# Side-chain swaps in a nanobody against a small CPxCG-related zinc finger protein

A phenylalanine near the N-terminus of the target, a small CPxCG-related zinc finger protein from Coriobacteriia, marked the place where two loops of the starting nanobody met. Everything reported here about structure and binding was predicted by computation, and nothing was measured.

Target sequence: MAKTTGFSQLTCDRCGETIYATDNAPAAQSWRDVQRYTADGTAISRLLCPACNASYRDMAQKQDAAFGDFMAKREGEEE

Starting nanobody: QVQLVESGGGSVQAGGSLRLSCAASGSTSSISVMAWFRQAPGKGREGVAVIGKTAMSSDAVKGRFTISQDNAKNTLYLQMNSLKPEDTAMYYCAAIVGLLLSRFEVTDDTMNYWGQGTQVTVSS

Predicted structure:
Amino acid sequence: MAKTTGFSQLTCDRCGETIYATDNAPAAQSWRDVQRYTADGTAISRLLCPACNASYRDMAQKQDAAFGDFMAKREGEEE
Amino acid sequence: QVQLVESGGGSVQAGGSLRLSCAASGSTSSISVMAWFRQAPGKGREGVAVIGKTAMSSDAVKGRFTISQDNAKNTLYLQMNSLKPEDTAMYYCAAIVGLLLSRFEVTDDTMNYWGQGTQVTVSS
């Protein structure tokens, strides 16, 4: 029998989904810690459940594209 | 601040059932998580079941023990079915108060409050 002395509690920072897991839980392995920096340089860390992480990746792909566009444009083009 | 008192322990034949109760009093609105732990003679204290926003039982008792609580809120339960001699132990109610990190370990080292325990003895 597994010799687990307790439980891990994971709570999604976006949707509030909460799970408990023992030391060998594959479901917990699909949860992701996401780290980002704000425009002012503040580090943020968030824990996301699988569904919220999928949504995050969709948004992150759009941000990758926008960042790529930014890096390709010449300085001085204004509106 | 929080007091926990267990009841419902006793002796039962293998295959039988017991229902443990834990009455909480004091500053109970601050409780974030409640759990049942057990300690068999000569062994360490181990988690049996946990309840917060959701609930889980340990692998050793999954399908046989169910944790629950009264929505009026000051009582935690452990329904113990299909009892086996290896379930013989002192059973403890425990609680964590306050805000928890997104990743948090529920172990005997992290519990803030403990009851005195209730003995469960399962004879073959």
């Amino acid at each position: 029998m597994a010799k687990t002395t307790g439980f891990s509690q994971l709570t999604c920072d976006r949707c509030g989904e909460t799970i408990y897991a023992t030391d060998n839980a594959p479901a917990a392995q699909s949860w992701r810690d996401v780290q980002r920096y704000t425009a002012d340089g503040t580090a943020i860390s968030r824990l996301l459940c699988p569904a919220c992480n999928a949504s995050y990746r969709d948004m992150a792909q759009k941000q990758d594209a926008a960042f790529g566009d930014f890096m390709a444009k010449r300085e001085g083009e204004e509106e | 601040q929080v007091q926990l008192v267990e009841s419902g322990g006793g002796s039962v034949q293998a295959g039988g059932s017991l229902r443990l109760s834990c009455a909480a009093s004091g500053s109970t609105s601050s409780i974030s998580v409640m759990a049942w732990f057990r300690q068999a003679p000569g062994k360490g204290r181990e988690g049996v079941a946990v309840i917060g926003k959701t609930a889980m039982s340990s692998d050793a008792v999954k399908g046989r023990f169910t944790i629950s609580q009264d929505n009026a809120k000051n009582t935690l339960y452990l329904q113990m079915n299909s009892l086996k001699p290896e379930d013989t132990a002192m059973y403890y109610c425990a609680a964590i108060v306050g805000l928890l990190l997104s990743r948090f370990e529920v172990t005997d080292d992290t519990m803030n409050y403990w009851g005195q325990g209730t003995q469960v003895t399962v004879s073959s």

Residues are numbered sequentially along each chain, not by an antibody scheme. The phenylalanine, target F7, and nearby Y20 lay against the binder's CDR2, while CDR3 paired backbone to backbone with the target strand at F7, Q9 and T11. Each variant carried swaps in the binder and was compared with the baseline, the best design up to that point.

1. G52D/R103W changed CDR2 residue G52, whose backbone hydrogen-bonded to target Y20, and CDR3 residue R103, which formed a salt bridge with target D33 and rested on L47. The predicted effect on binding was strongly negative. No reliable pose emerged, perhaps because the salt bridge was lost or a new side chain crowded target Y20.

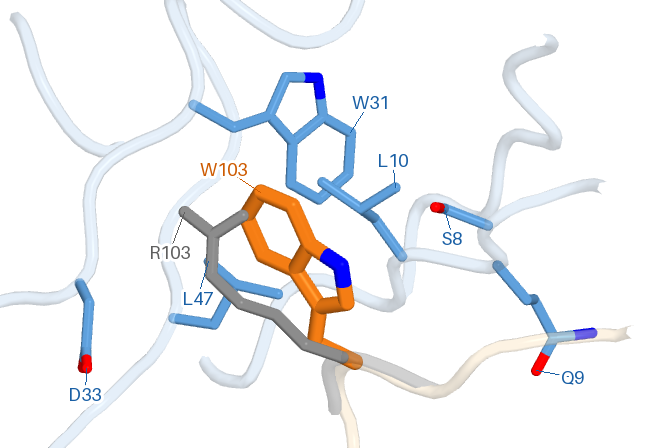
R103W near target L10, W31, D33 and L47, with the old side chain gray, the new one orange and target residues blue. Each close-up shows one of several predicted models, with close polar atoms joined by dashes; only those that persist from model to model count as bonds in the text.

2. I51M/G52S replaced I51, which grazed target Y20, and the glycine bonded to that tyrosine. The pair left the nanobody a much weaker predicted binder. Its placement on the target was uncertain. Together with variant 1, this suggested little room for a side chain at position 52, although G52 was never swapped alone.

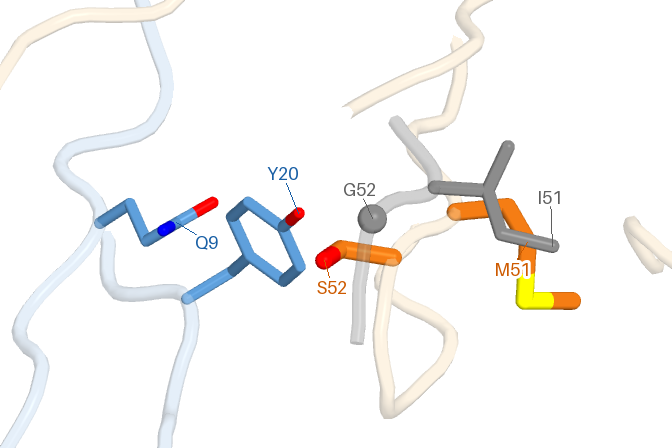
G52S and I51M beside target Q9 and Y20.

3. S102R/V106Q/T107I altered CDR3. S102 paired with the backbone of target T11, hydrogen-bonded to D13 and touched L47; V106 paired with and lay against target F7; T107 brushed target G6. In terms of predicted binding, the variant was far inferior to the baseline. No dependable complex was obtained. Arginine may have fitted the serine's site poorly, and polar glutamine may have suited the aromatic patch less than valine.

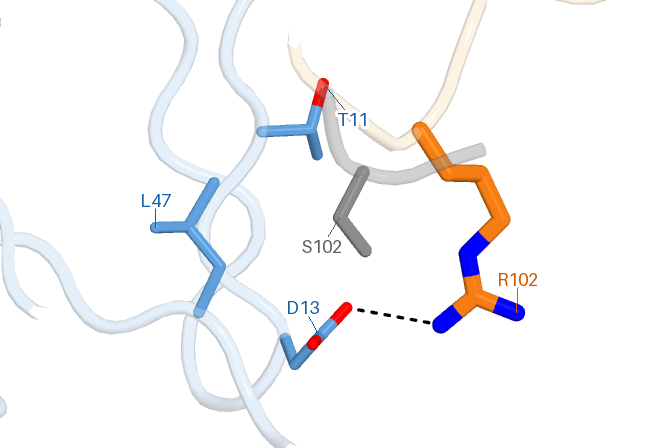
S102R with target T11, D13 and L47.

4. I96V/V106I/T107D changed I96, which had no steady target contact, V106 on target F7, and T107 near target G6. The computed effect on binding was positive, and the variant became the baseline. I106 kept the valine's contacts and also reached target Y20, while D107 formed a salt bridge with target K3. Either gain may have outweighed the loss of a hydrogen bond from binder T54 to the backbone of target T18.

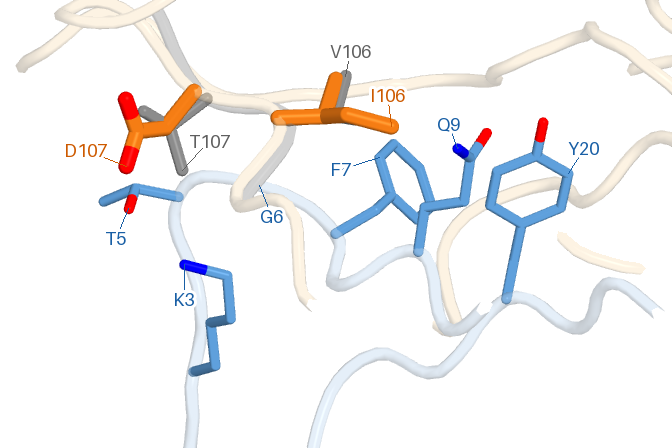
V106I and T107D with target K3, G6, F7 and Y20.

5. V50L/S102G/I106P replaced V50 and I106, both against target F7 and Y20, and the serine bonded to target T11 and D13. The swaps were predicted to leave a far weaker binder. The nanobody could not be placed with confidence. Proline lacks the amide hydrogen used in strand pairing, and glycine lacks serine's hydroxyl, so either could have loosened CDR3.

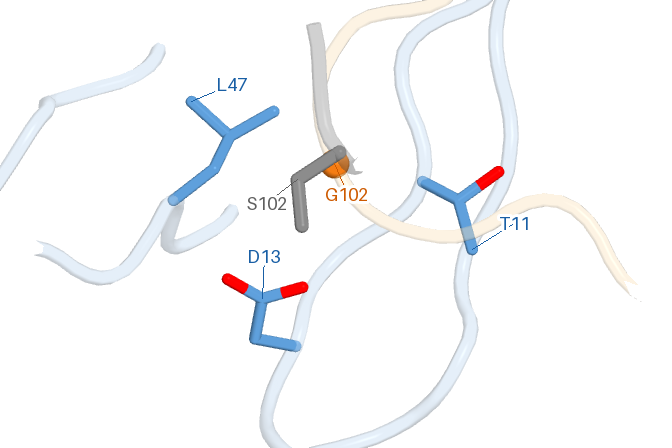
S102G with target T11, D13 and L47.

6. S57D/L100I/F104R changed S57 and L100, which lightly touched target F7 and Q9 respectively, and F104, which paired with the backbone of target Q9. As modelled, the variant bound far less well than the baseline. R104 kept the pairing, and D57 and I100 stayed peripheral. However, binder S102 lost its bond to target D13 and binder I106 lost contact with target Y20, suggesting an indirect disturbance of CDR3.

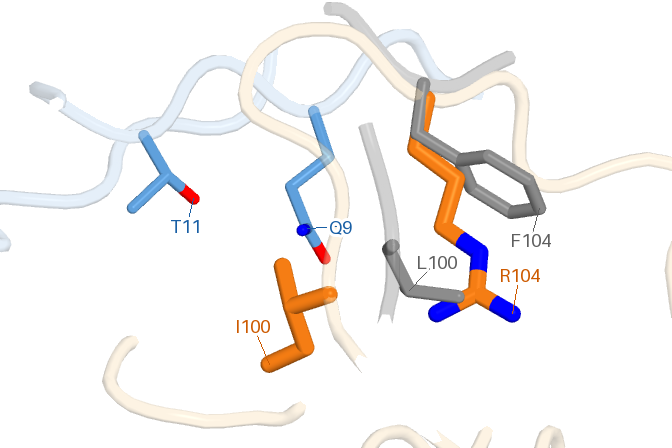
F104R and L100I beside target Q9 and T11.

7. V33Q/T54L/S102K altered CDR1 residue V33, which grazed target Q9 and Y20, T54, which grazed target T18 and Y20, and the serine at target D13. The predicted effect on binding was sharply negative. No trustworthy pose was found. As in variant 3, a long cationic side chain seemed a poor substitute for serine despite the nearby aspartate, though the other swaps may have contributed.

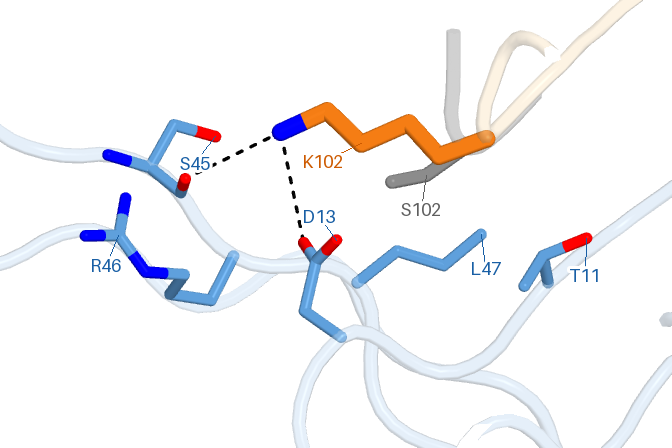
S102K with target T11, D13, R46 and L47.

8. V33I/L100N/R103E changed two residues at the fringe of target Q9 and the arginine paired with target D33. These swaps left a much weaker binder in the prediction. E103 lay against target L10 without the salt bridge, N100 had no steady contact, and binder S102 lost its bond to target D13. New packing of binder I33 on target Q9 and binder T54 on target Y20 did not compensate. Repulsion between E103 and target D33 was a plausible cause.

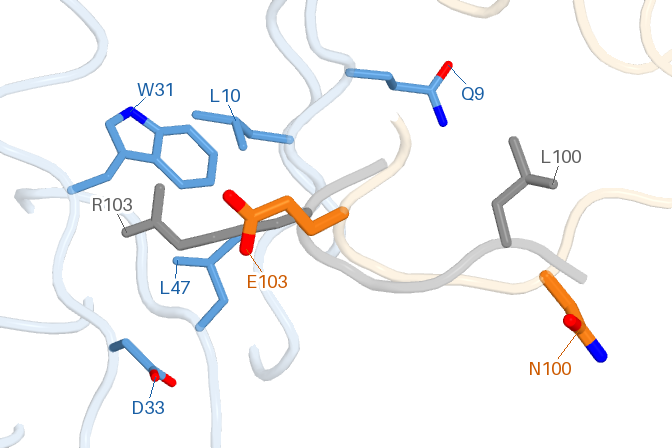
R103E and L100N with target Q9, L10, D33 and L47.

9. S102H/R103H replaced the neighbors that engaged target D13 and D33 and shared contact with L47. For binding the target, the variant was expected to be far inferior to the baseline. Its pose was unresolved. Histidine is bulkier than serine, shorter than arginine and mostly uncharged, so it probably reproduced neither interaction.

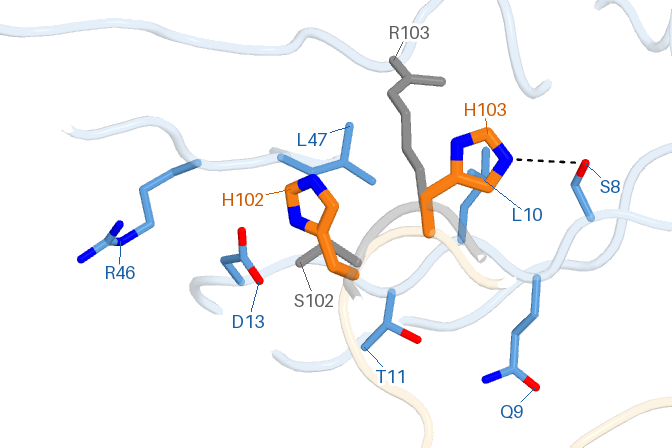
S102H and R103H with target L10, T11, D13 and L47.

10. S102M/R103I put nonpolar side chains at the same two positions, facing target D13 and D33. The modelled effect on binding was strongly negative. No reliable arrangement emerged. Hydrophobic contact with target L47 apparently could not replace polar bonds to the two aspartates.

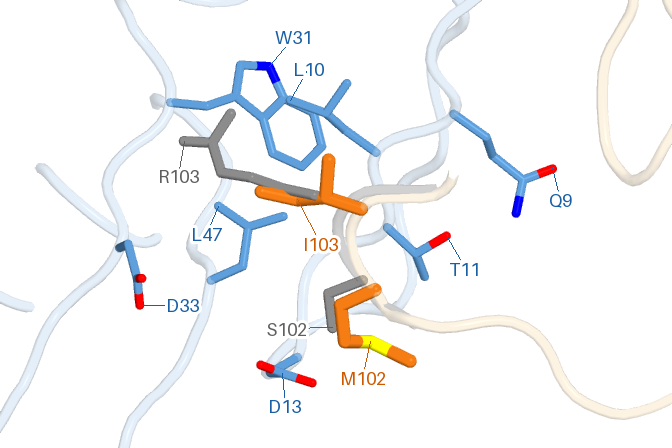
S102M and R103I with target D13, W31, D33 and L47.

11. V50W/S102H enlarged the valine on target F7 and Y20 and the serine at target T11 and D13. The pair left the nanobody a far weaker computed binder. Contacts could not be assigned with confidence. Crowding was possible at either site, but every earlier variant lacking S102 had also lost its pose, so tryptophan's share was unclear.

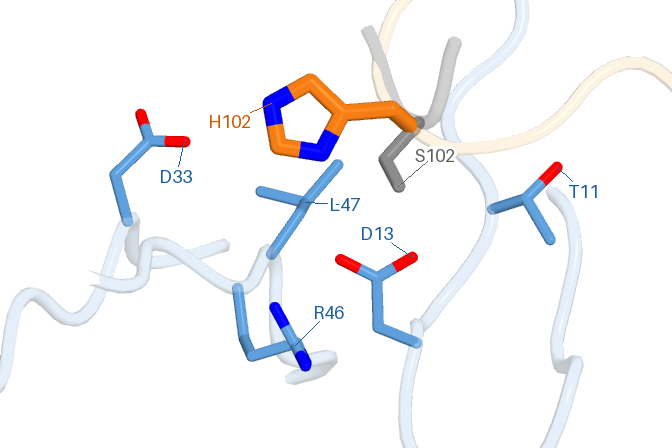
S102H with target T11, D13, D33 and L47.

12. S102F/R103F/I106L changed the partners of target D13 and D33, along with the isoleucine on target F7 and Y20. In predicted binding, the variant fell far below the baseline. It had no dependable pose. Phenylalanine side chains could supply neither the hydrogen bond nor the salt bridge, which may have masked any effect of the leucine.

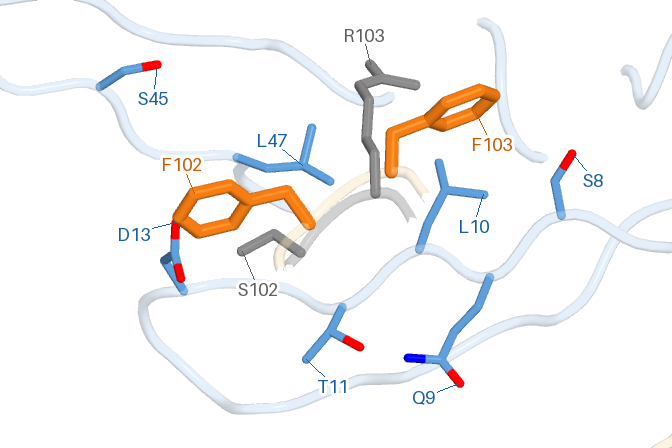
S102F and R103F with target L10, T11, D13 and L47.

13. A55S/L100D/F104P altered A55 and L100, in slight contact with target Y20 and Q9 respectively, and F104, backbone-paired with target Q9. The expected effect on binding was severely negative. The complex could not be modelled with confidence. Proline in the middle of the paired CDR3 segment probably interrupted its backbone hydrogen bonds.

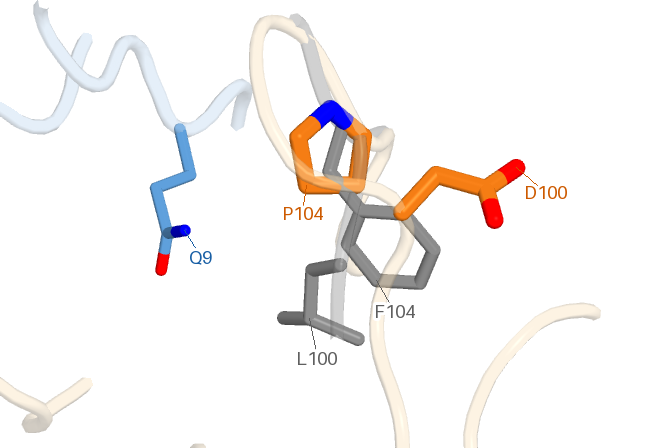
F104P and L100D beside target Q9.

14. V33L/M56Y changed V33, marginal to target Q9 and Y20, and CDR2 residue M56, which lay across target F7, Y20, A21 and T22. The swaps left a stronger predicted binder, which became the baseline. Y56 packed against only F7 and Y20, while L33 grazed target Q9. Binder T54 gained a backbone hydrogen bond to target Y20, and binder R103 reached target L10. Three contacts disappeared: the hydrogen bonds from binder G47 and E105 to target T5 and S8, and the packing of binder I106 on target Y20. Aromatic packing by Y56 may have outweighed these losses, though the swaps were not separated.

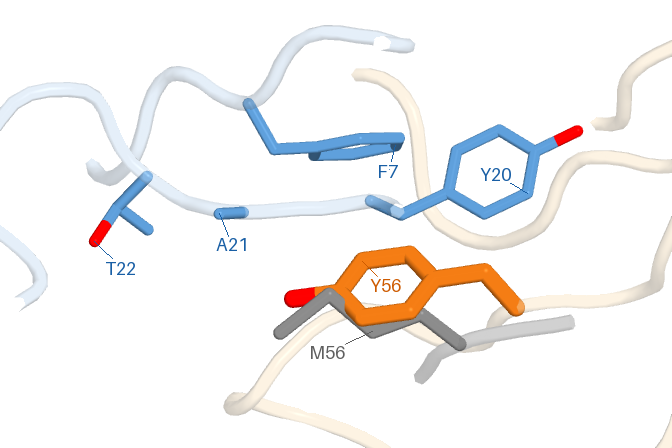
M56Y with target F7, Y20, A21 and T22.

15. K53R/I106L replaced K53, which loosely touched target Q9, T11, G16, T18 and Y20, and the isoleucine on target F7. In terms of computed binding, the variant was inferior to the baseline. R53 hydrogen-bonded to the backbone of target G16, and L106 kept the F7 contacts while adding target S8. Binder G52, however, lost its bond to target Y20, which may have mattered more than either gain.

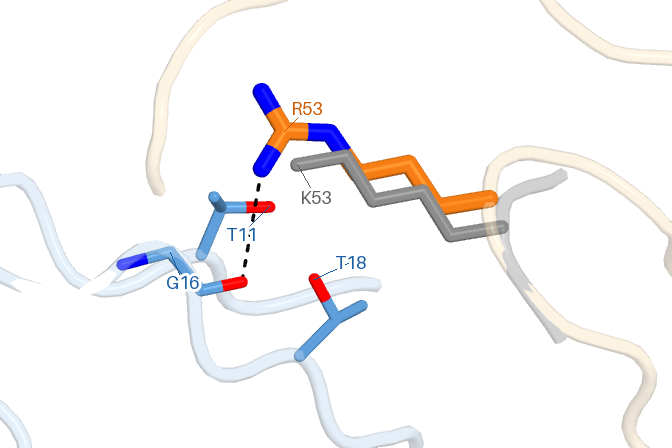
K53R with target T11, G16 and T18.

16. T54G/L99R/E105R changed T54, whose backbone bonded to target Y20, L99, which had no steady contact, and E105, by then salt-bridged to target K3. The predicted effect on binding was positive, and all three swaps entered the baseline. G54 kept the backbone bond, and R99 still made no steady contact. R105 lay against target G6 and formed a salt bridge with target D23 instead of K3. Its long reach to this acidic loop residue was a likely, though not isolated, source of the gain.

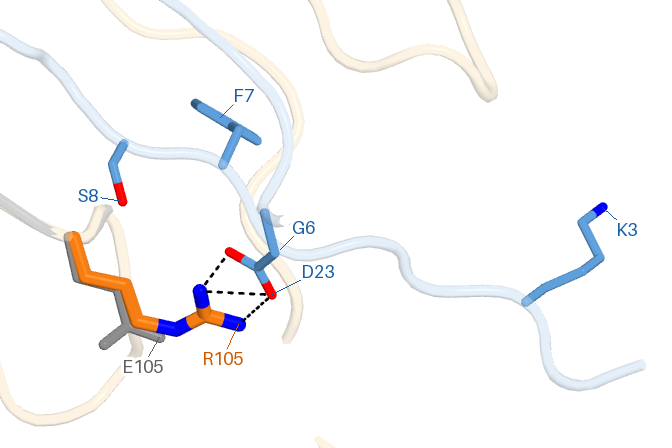
E105R with target K3, G6 and D23.

17. S58E/L100W changed S58, which rested on target F7, and L100, at the edge of target Q9. The pair was predicted to leave a weaker binder. E58 still touched F7 and W100 packed against Q9, but binder R105 lost its contact with target G6. That loss, or a charge placed beside the phenylalanine ring, may have been responsible.

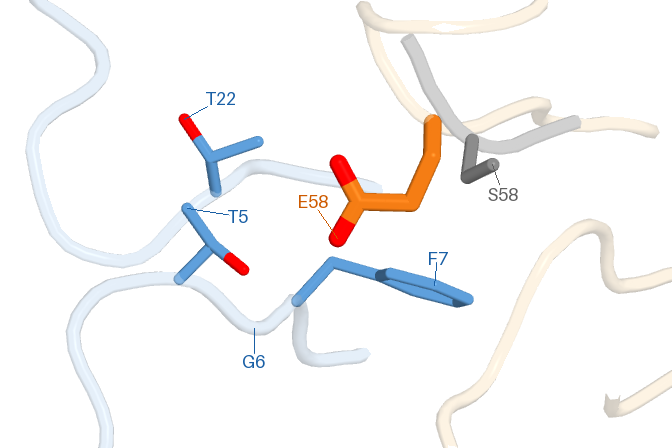
S58E with target T5, G6, F7 and T22.

The best design was variant 16, which combined I96V/V106I/T107D, V33L/M56Y and T54G/L99R/E105R. It was predicted to bind far better than the starting nanobody, and its interface was modelled with confidence.

Final nanobody: QVQLVESGGGSVQAGGSLRLSCAASGSTSSISLMAWFRQAPGKGREGVAVIGKGAYSSDAVKGRFTISQDNAKNTLYLQMNSLKPEDTAMYYCAAVVGRLLSRFRIDDDTMNYWGQGTQVTVSS

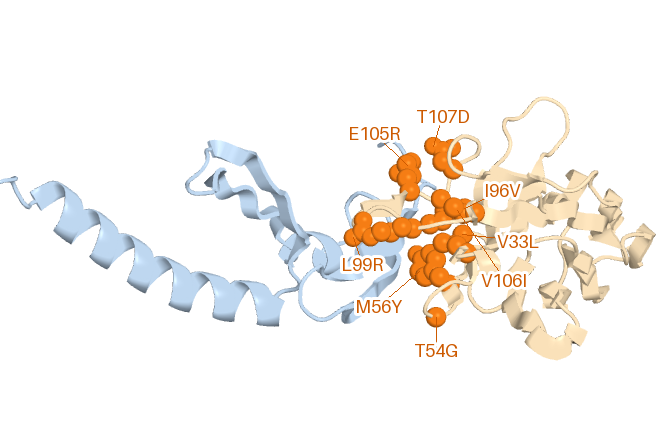
The final complex, with the target pale blue, the binder pale orange and side chains that differ from the start as orange spheres.

The predictions favored a binder whose CDR3 positions 102, 104 and 106 paired with the backbone of target T11, Q9 and F7. Along this segment they favored a small hydroxyl side chain at 102 for target D13, arginine at 103 for target D33, arginine at 105 for target D23, and a β-branched hydrophobic residue at 106 against target F7. In CDR2, they favored covering target F7 and Y20 with a compact valine at 50 and an aromatic residue at 56, with serine at 58 beside F7 and glycines at 52 and 54 offering backbone bonds to Y20.

Because swaps always came in groups, these preferences remained inferences. The predictions argued against replacing binder G52, S102 or R103, enlarging V50, or putting proline in the paired segment. They also disfavored adding peripheral contacts at binder positions 53 and 100 when established contacts were lost in exchange.